User: What is the target, and where does the minibinder sit?

Target: MISGTLDDIDREILAALTADARVPLVAIAARVHLSRNAVKQRMERMERDGVIAGYTVVPGAAAARGVTAIVMVYRSDRMRDDRVIATLRGIPEVVRCDVLSGEYDLFVTLHAATMDRIGQIWEQVAAIPGVADTVTAVSLTRAIDRS

Starting binder: QIVPGLMLIYSRKGLELPPLPDDIRRDIDRAIEDIAPDVRARYEPRGSAFIFRADEIDLDDAQRLGRRISRAARKYFRQLQ

Modelled complex:
Amino acid sequence: MISGTLDDIDREILAALTADARVPLVAIAARVHLSRNAVKQRMERMERDGVIAGYTVVPGAAAARGVTAIVMVYRSDRMRDDRVIATLRGIPEVVRCDVLSGEYDLFVTLHAATMDRIGQIWEQVAAIPGVADTVTAVSLTRAIDRS
Amino acid sequence: QIVPGLMLIYSRKGLELPPLPDDIRRDIDRAIEDIAPDVRARYEPRGSAFIFRADEIDLDDAQRLGRRISRAARKYFRQLQ
């Protein structure tokens, strides 16, 4: 099935949902000048096609507490394997691990309850076979967050 | 704005870090005194890791201190070459 083309209406629907996943269908329909049912059918198609993978909750400040840190990891030249990533996958505080195209190999994002826990996780990461150099910094504030 | 703290870790596996040279130690001490004298901030080495921590600190002070400590860390590692 050819599903790679989103028209301008699809993009507007997606933008509205990205801004507010609870936006009423009637509000989207008015915005894009379609019936509610036509908007619903487009949303259902995007869900079937994987354009919309799902919906989630972003916890508020009252529900979420802790420290966010970034660990940049350089792996040994001759040892490229998934041991580092497999170990990271087992650490609950690792919320994201990007494989990079630059000088460092991995960009690891941690969210932990305390600064001490960040240090402990760093020790686990630094001890993984294949990890050579690391640089760790805490996120002081998230200036832009478009999760 | 007060943030929970500052943490910087630079580690290089297989390299045991010698004690800080006097000029690096002075750079770190001066940065703390100039920017955040009332904040608990310290260099805490561990094996192959240069570790710097500060407790609760103003956001702007944390950024300034982080920049100064990063500079000191780069200078330290250059001297080890």
């Amino acid at each position: 099935m050819i599903s790679g083309t989103l028209d301008d209406i699809d993009r507007e629907i997606l933008a509205a949902l990205t801004a507010d996943a609870r936006v009423p269908l009637v509000a989207i329909a008015a915005r894009v000048h379609l019936s509610r049912n036509a908007v619903k059918q487009r949303m259902e198609r995007m869900e079937r096609d994987g354009v919309i993978a799902g919906y989630t909750v972003v916890p508020g400040a009252a529900a979420a507490r802790g420290v966010t840190a970034i660990v940049m990891v350089y792996r040994s030249d001759r040892m490229r394997d998934d041991r580092v990533i497999a170990t990271l996958r087992g650490i609950p505080e690792v919320v994201r691990c990007d494989v990079l195209s630059g000088e460092y190999d991995l960009f690891v994002t941690l969210h932990a309850a305390t600064m001490d826990r960040i240090g402990q996780i760093w020790e686990q990461v630094a001890a993984i076979p294949g990890v050579a150099d690391t640089v760790t910094a805490v996120s002081l504030t998230r200036a832009i967050d478009r999760s | 704005q007060i943030v929970p703290g500052l943490m910087l870790i630079y580690s290089r596996k297989g390299l045991e870090l010698p004690p800080l040279p006097d000029d690096i130690r002075r750079d770190i001490d001066r940065a703390i005194e100039d920017i955040a004298p009332d904040v608990r901030a310290r260099y805490e080495p561990r094996g192959s890791a240069f570790i710097f921590r500060a407790d609760e600190i103003d956001l702007d002070d944390a950024q300034r201190l982080g920049r100064r400590i990063s500079r000191a860390a780069r200078k330290y590692f250059r001297q080890l070459q």

Expert: The target is an Lrp/AsnC family transcriptional regulator. The binder's first strand pairs with target strand Ala132 to Val138, beside a helix carrying Trp122 and a loop carrying Leu140. Any residue numbered above 81 belongs to the target. All structures and outcomes here are computed, with no experimental confirmation.

User: What happens if binder isoleucine 9 changes to threonine?

Expert: This is predicted to be tolerated, and the starting design remains the parent, the best design so far. On the first strand, Thr9 keeps the packing against Trp122 and Thr136 and adds hydrogen bonds to both. Its branched shape, resembling isoleucine's, may explain the tolerance.

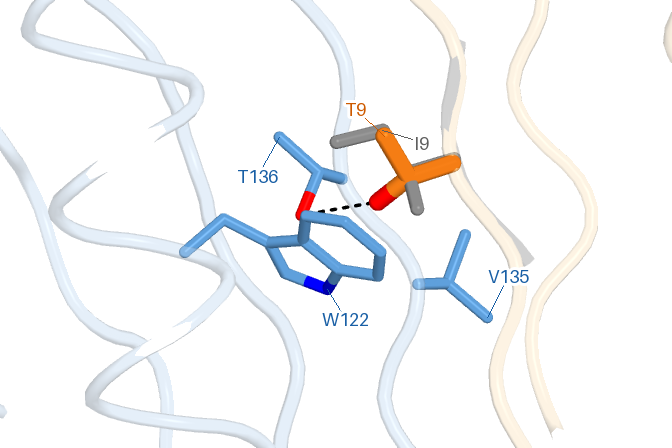
Isoleucine 9 to threonine, with the old side chain gray, the new one orange, and target Trp122, Val135 and Thr136 blue. Each close-up shows one of several predicted models, with close polar atoms joined by dashes; the text goes by what most predictions agree on, which may be fewer bonds.

User: And alanine 49 to proline?

Expert: The variant is a far poorer predicted binder. Ala49, on the second strand, rests against Trp122. Proline lacks a backbone NH and may disrupt that strand; no reliable binding arrangement emerges.

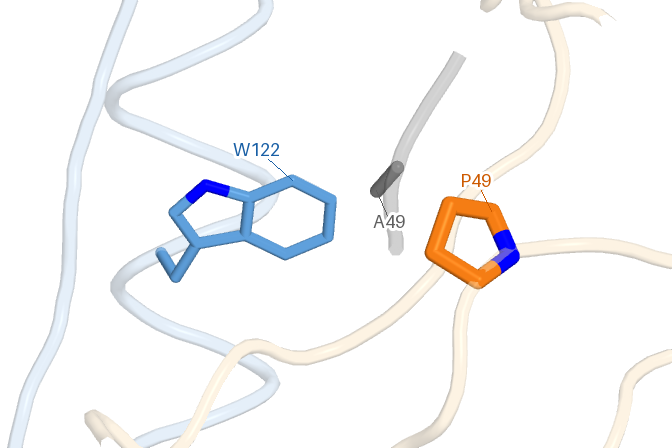
Alanine 49 to proline, overlaid on the parent's pose beside target Trp122.

User: Leucine 6 to methionine, lysine 13 to leucine and alanine 62 to glutamate?

Expert: Together they are predicted to be severely damaging, leaving the binder's placement uncertain. Leu6 only grazes the target, but loop residue Lys13 hydrogen-bonds to the backbone of Ala126 and Ile128, which leucine's side chain cannot do. Glu62 would put charge where Ala62 meets hydrophobic Leu140. Either could contribute.

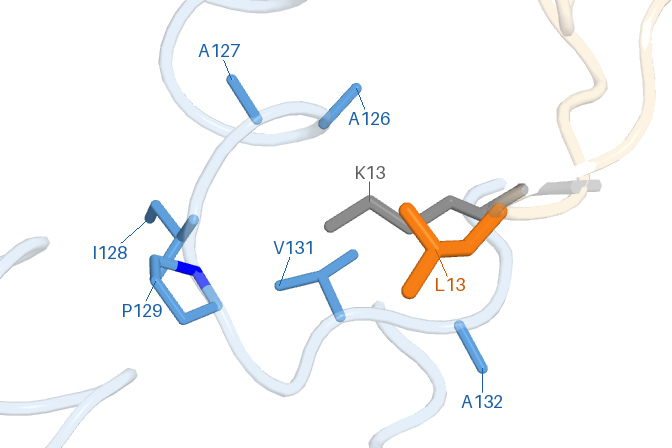
Lysine 13 to leucine near target Ala126, Ile128 and Ala132.

User: What about serine 11, lysine 13 and glutamine 63, each to phenylalanine?

Expert: The modelled interaction is about as strong, so the parent stays. Phe11 loses serine's side-chain hydrogen bond to Thr134 but packs more widely, reaching Ala126 and Asp133. Phe13 keeps contact with Ala132 while losing lysine's bonds to Ala126 and Ile128, and position 63 still just brushes Leu140. Gains and losses may cancel.

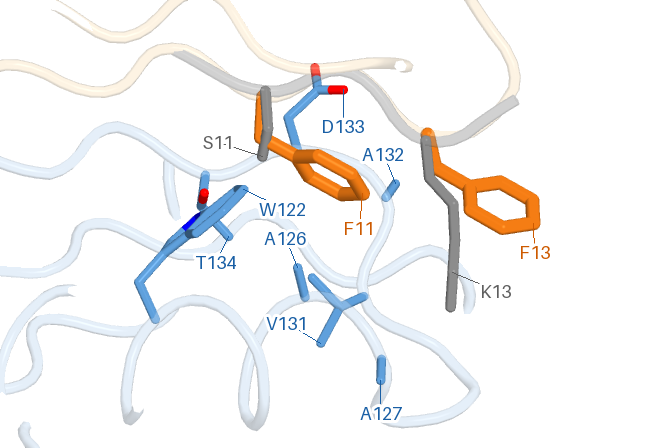
Serine 11 and lysine 13 to phenylalanine near target Trp122, Ala126, Ala132 and Thr134.

User: Methionine 7 to asparagine, arginine 46 to alanine and arginine 53 to methionine?

Expert: This set is expected to reduce affinity sharply, and it yields no dependable pose. In the parent, Met7 lies against Met115 and Ile118, while Arg46 and Arg53 form salt bridges with Glu123 and Asp116. Making a hydrophobic contact polar while removing both charges may be too much at once.

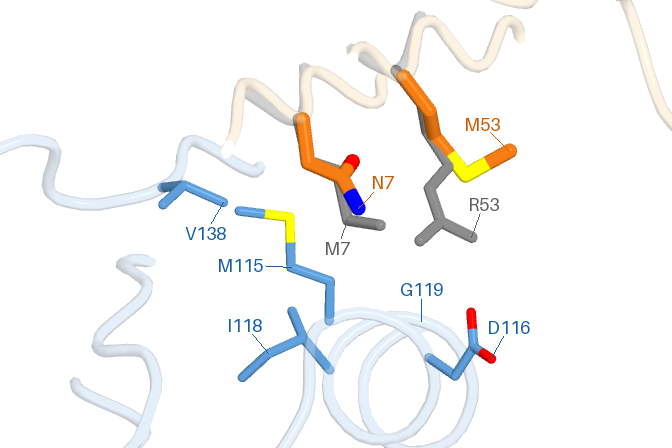
Methionine 7 to asparagine and arginine 53 to methionine near target Met115, Asp116 and Ile118.

User: How does isoleucine 9 to leucine fare?

Expert: It underperforms in silico. Leu9 retains the contacts with Trp122 and Thr136, but binder Ile51 loses its own with Trp122. Moving the branch point farther from the backbone may disturb packing around that ring.

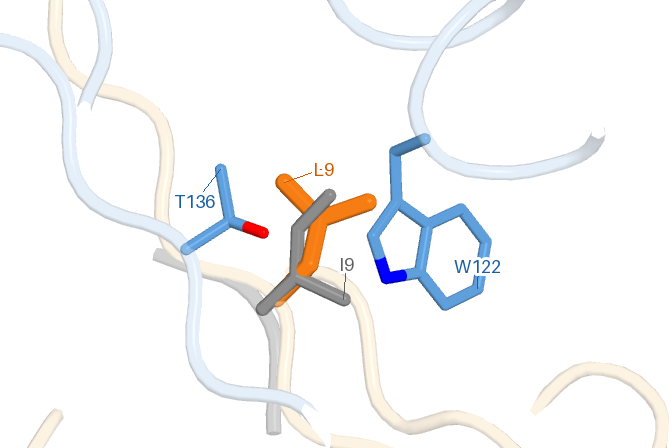
Isoleucine 9 to leucine beside target Trp122 and Thr136.

User: Arginine 12 to glutamine, arginine 46 to glutamine and glutamine 63 to methionine?

Expert: These are predicted to be tolerated, though not carried forward. Gln12 still touches Asp133, and position 63 remains peripheral. Gln46 gives up the salt bridge to Glu123, suggesting that this charge pair is dispensable here.

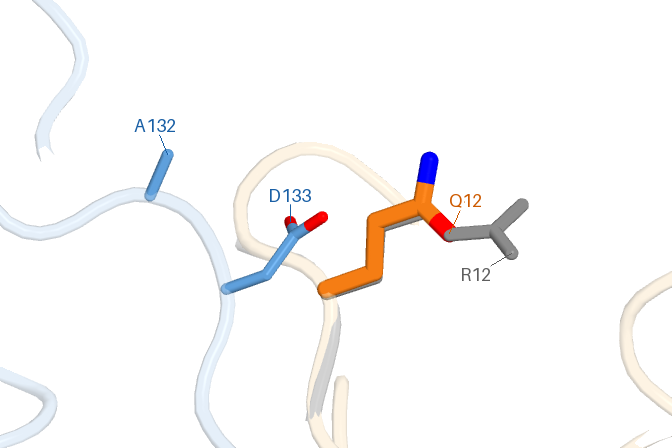
Arginine 12 to glutamine beside target Ala132 and Asp133.

User: Leucine 59 to isoleucine?

Expert: Predicted affinity is essentially unchanged, and the parent stays. From the second helix, either side chain covers Leu140 and Thr141, so this patch seems to accept both hydrophobic shapes.

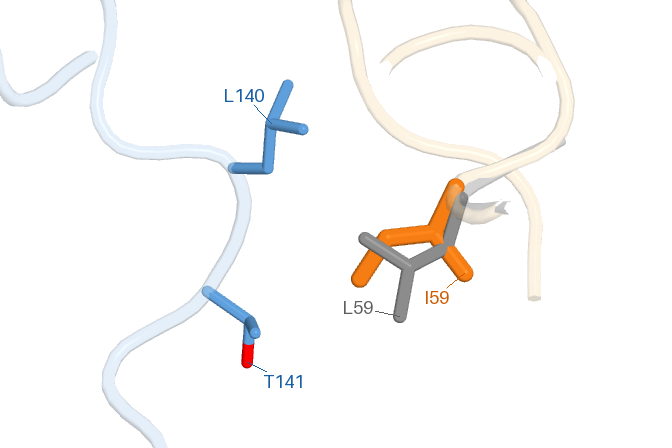
Leucine 59 to isoleucine beside target Leu140 and Thr141.

User: What does alanine 49 to methionine do?

Expert: The modelled interaction gets much weaker, and the binder cannot be placed reliably. Alanine's methyl group already reaches Trp122, so a long side chain probably lacks room. With the proline result, this suggests a need for a small residue that suits a strand.

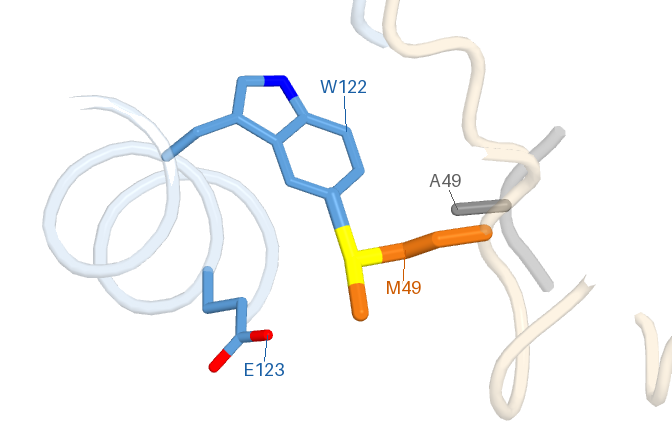
Alanine 49 to methionine near target Trp122 and Glu123.

User: Serine 11 to asparagine?

Expert: This change is expected to enhance affinity, and the variant becomes the parent. Asn11 keeps the Trp122 contact and backbone pairing with Thr134. Serine's side-chain hydrogen bond to Thr134 disappears, as does the backbone bond between binder Lys13 and Ala132, so the contacts do not explain the gain.

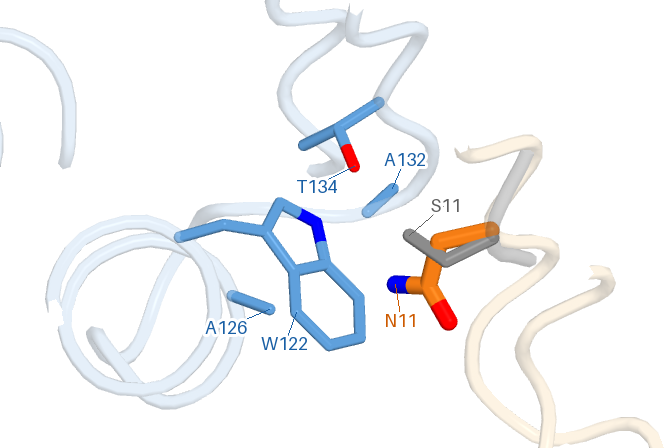
Serine 11 to asparagine among target Trp122, Ala126, Ala132 and Thr134.

User: Arginine 30 to glutamine?

Expert: The variant matches the parent in silico and is not kept. Position 30 lies on the first helix, where neither residue makes lasting contact with the target.

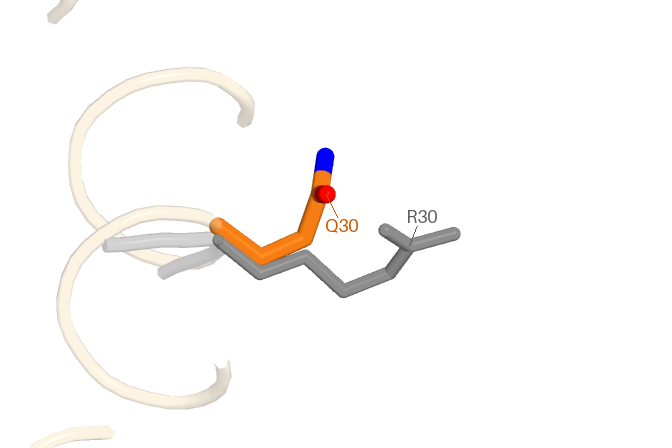
Arginine 30 to glutamine, with no target residue near enough to draw.

User: Asparagine 11 back to serine, with lysine 13 to arginine and arginine 53 to tyrosine?

Expert: This is a poorer predicted binder. Ser11 regains its side-chain bond to Thr134, Arg13 additionally reaches Ala127, and Tyr53 trades the Asp116 salt bridge for contact with Met115. Binder Ile51 also leaves Trp122. Undoing Asn11 may account for the decline, despite the added hydrogen bonds.

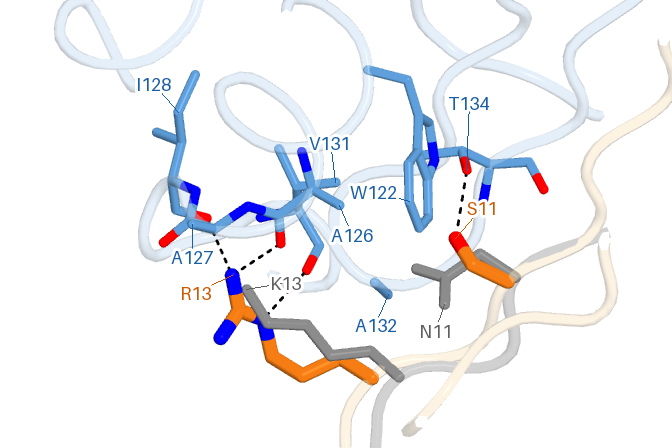
Lysine 13 to arginine and asparagine 11 to serine near target Trp122, Ala127 and Thr134.

User: Isoleucine 9 to valine, isoleucine 28 to leucine and arginine 53 to methionine?

Expert: The combination is predicted to be advantageous and becomes the parent, retaining Asn11. The smaller Val9 preserves the contacts with Trp122 and Thr136. Position 28, on the first helix, has no stable target contact before or after, and Met53 drops the Asp116 salt bridge. These contacts offer no clear explanation, and no single change can take the credit.

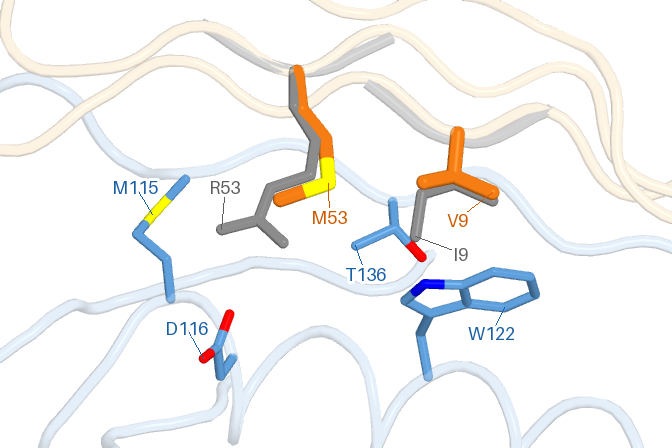
Isoleucine 9 to valine and arginine 53 to methionine with target Met115, Asp116, Trp122 and Thr136.

User: Methionine 7 to valine, arginine 12 to alanine and lysine 13 to leucine?

Expert: The variant underperforms badly in silico, with no trustworthy pose. Valine may fall short of Met115 and Ile118, alanine cannot form the parent's Arg12 salt bridge with Asp133, and leucine cannot replace lysine's hydrogen bonds to the target backbone. Their effects cannot be separated.

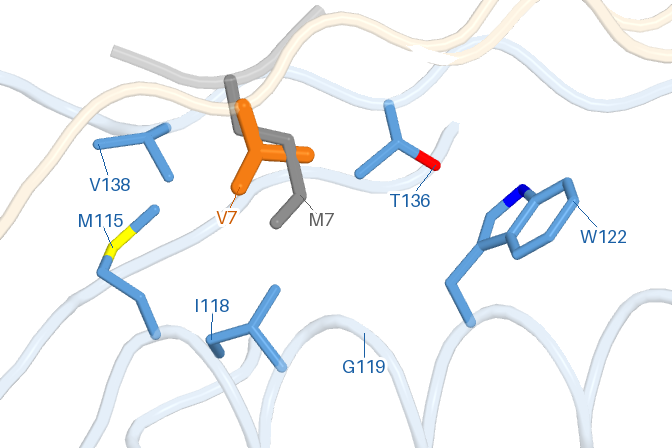
Methionine 7 to valine near target Met115, Ile118 and Val138.

User: Glutamine 1 to tyrosine, arginine 12 to asparagine and lysine 13 to glutamine?

Expert: These are expected to reduce affinity greatly, and the binding geometry is unresolved. Gln1 only skims Thr141, whereas Arg12 pairs with Asp133 and Lys13 bonds to the backbone of Ala126, Ile128 and Val131. Losing both neighboring positive charges is a plausible cause, though Tyr1 could contribute.

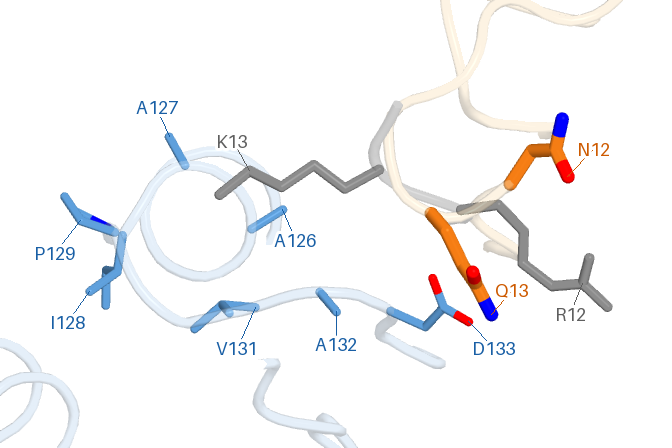
Lysine 13 to glutamine and arginine 12 to asparagine, overlaid on the parent's pose near target Ala126, Ile128, Val131 and Asp133.

User: Valine 9 to phenylalanine?

Expert: The modelled interaction gets far weaker. Phe9 keeps the contacts with Trp122 and Thr136 and adds Gly119, so lost contacts are no explanation. The ring may crowd the space between the target's helix and strand.

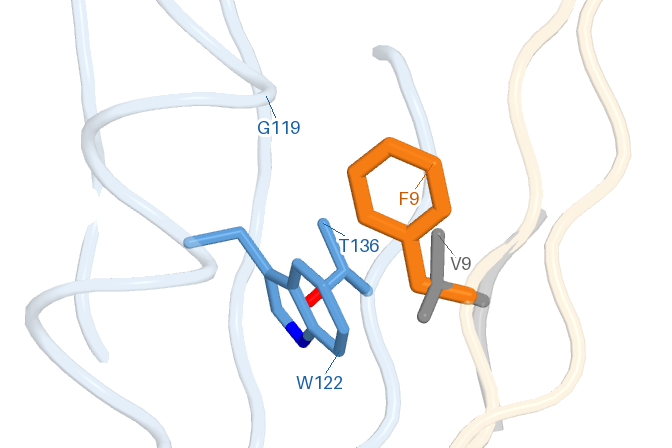
Valine 9 to phenylalanine beside target Gly119, Trp122 and Thr136.

User: Which design comes out best overall?

Expert: The one carrying Val9, Asn11, Leu28 and Met53. It is a far better predicted binder than the start, with a confidently modelled interface.

Final binder: QIVPGLMLVYNRKGLELPPLPDDIRRDLDRAIEDIAPDVRARYEPRGSAFIFMADEIDLDDAQRLGRRISRAARKYFRQLQ

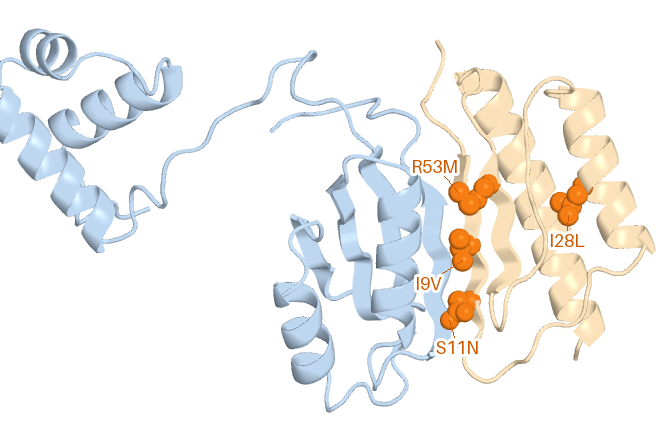
The final complex, with the target pale blue, the binder pale orange, and side chains that differ from the start as orange spheres.

User: What does this target want from a binder?

Expert: The predictions favor a strand whose positions 7, 9 and 11 pair with the backbone of target Val138, Thr136 and Thr134. Position 9 appears to prefer a compact side chain branched next to the backbone, such as valine, isoleucine or threonine, over leucine or phenylalanine. At 11, asparagine is favored over serine. Both positions join binder Ala49 and Ile51 around target Trp122.

The favored design also keeps hydrophobic contacts from binder Met7 to Met115 and Ile118, and from binder Val3, Leu59 and Ala62 to Leu140. At the strand's other end, Arg12 meets Asp133 and Lys13 bonds to the target backbone. Each is replaceable in some combination, but the variants lacking both fare much worse. The salt bridges from binder positions 46 and 53 each seem optional.

The predictions argue against proline or a long side chain at 49 and extra bulk at 9. More tentatively, since these changes occur only alongside others, they discourage replacing Met7 or placing a charge at 62.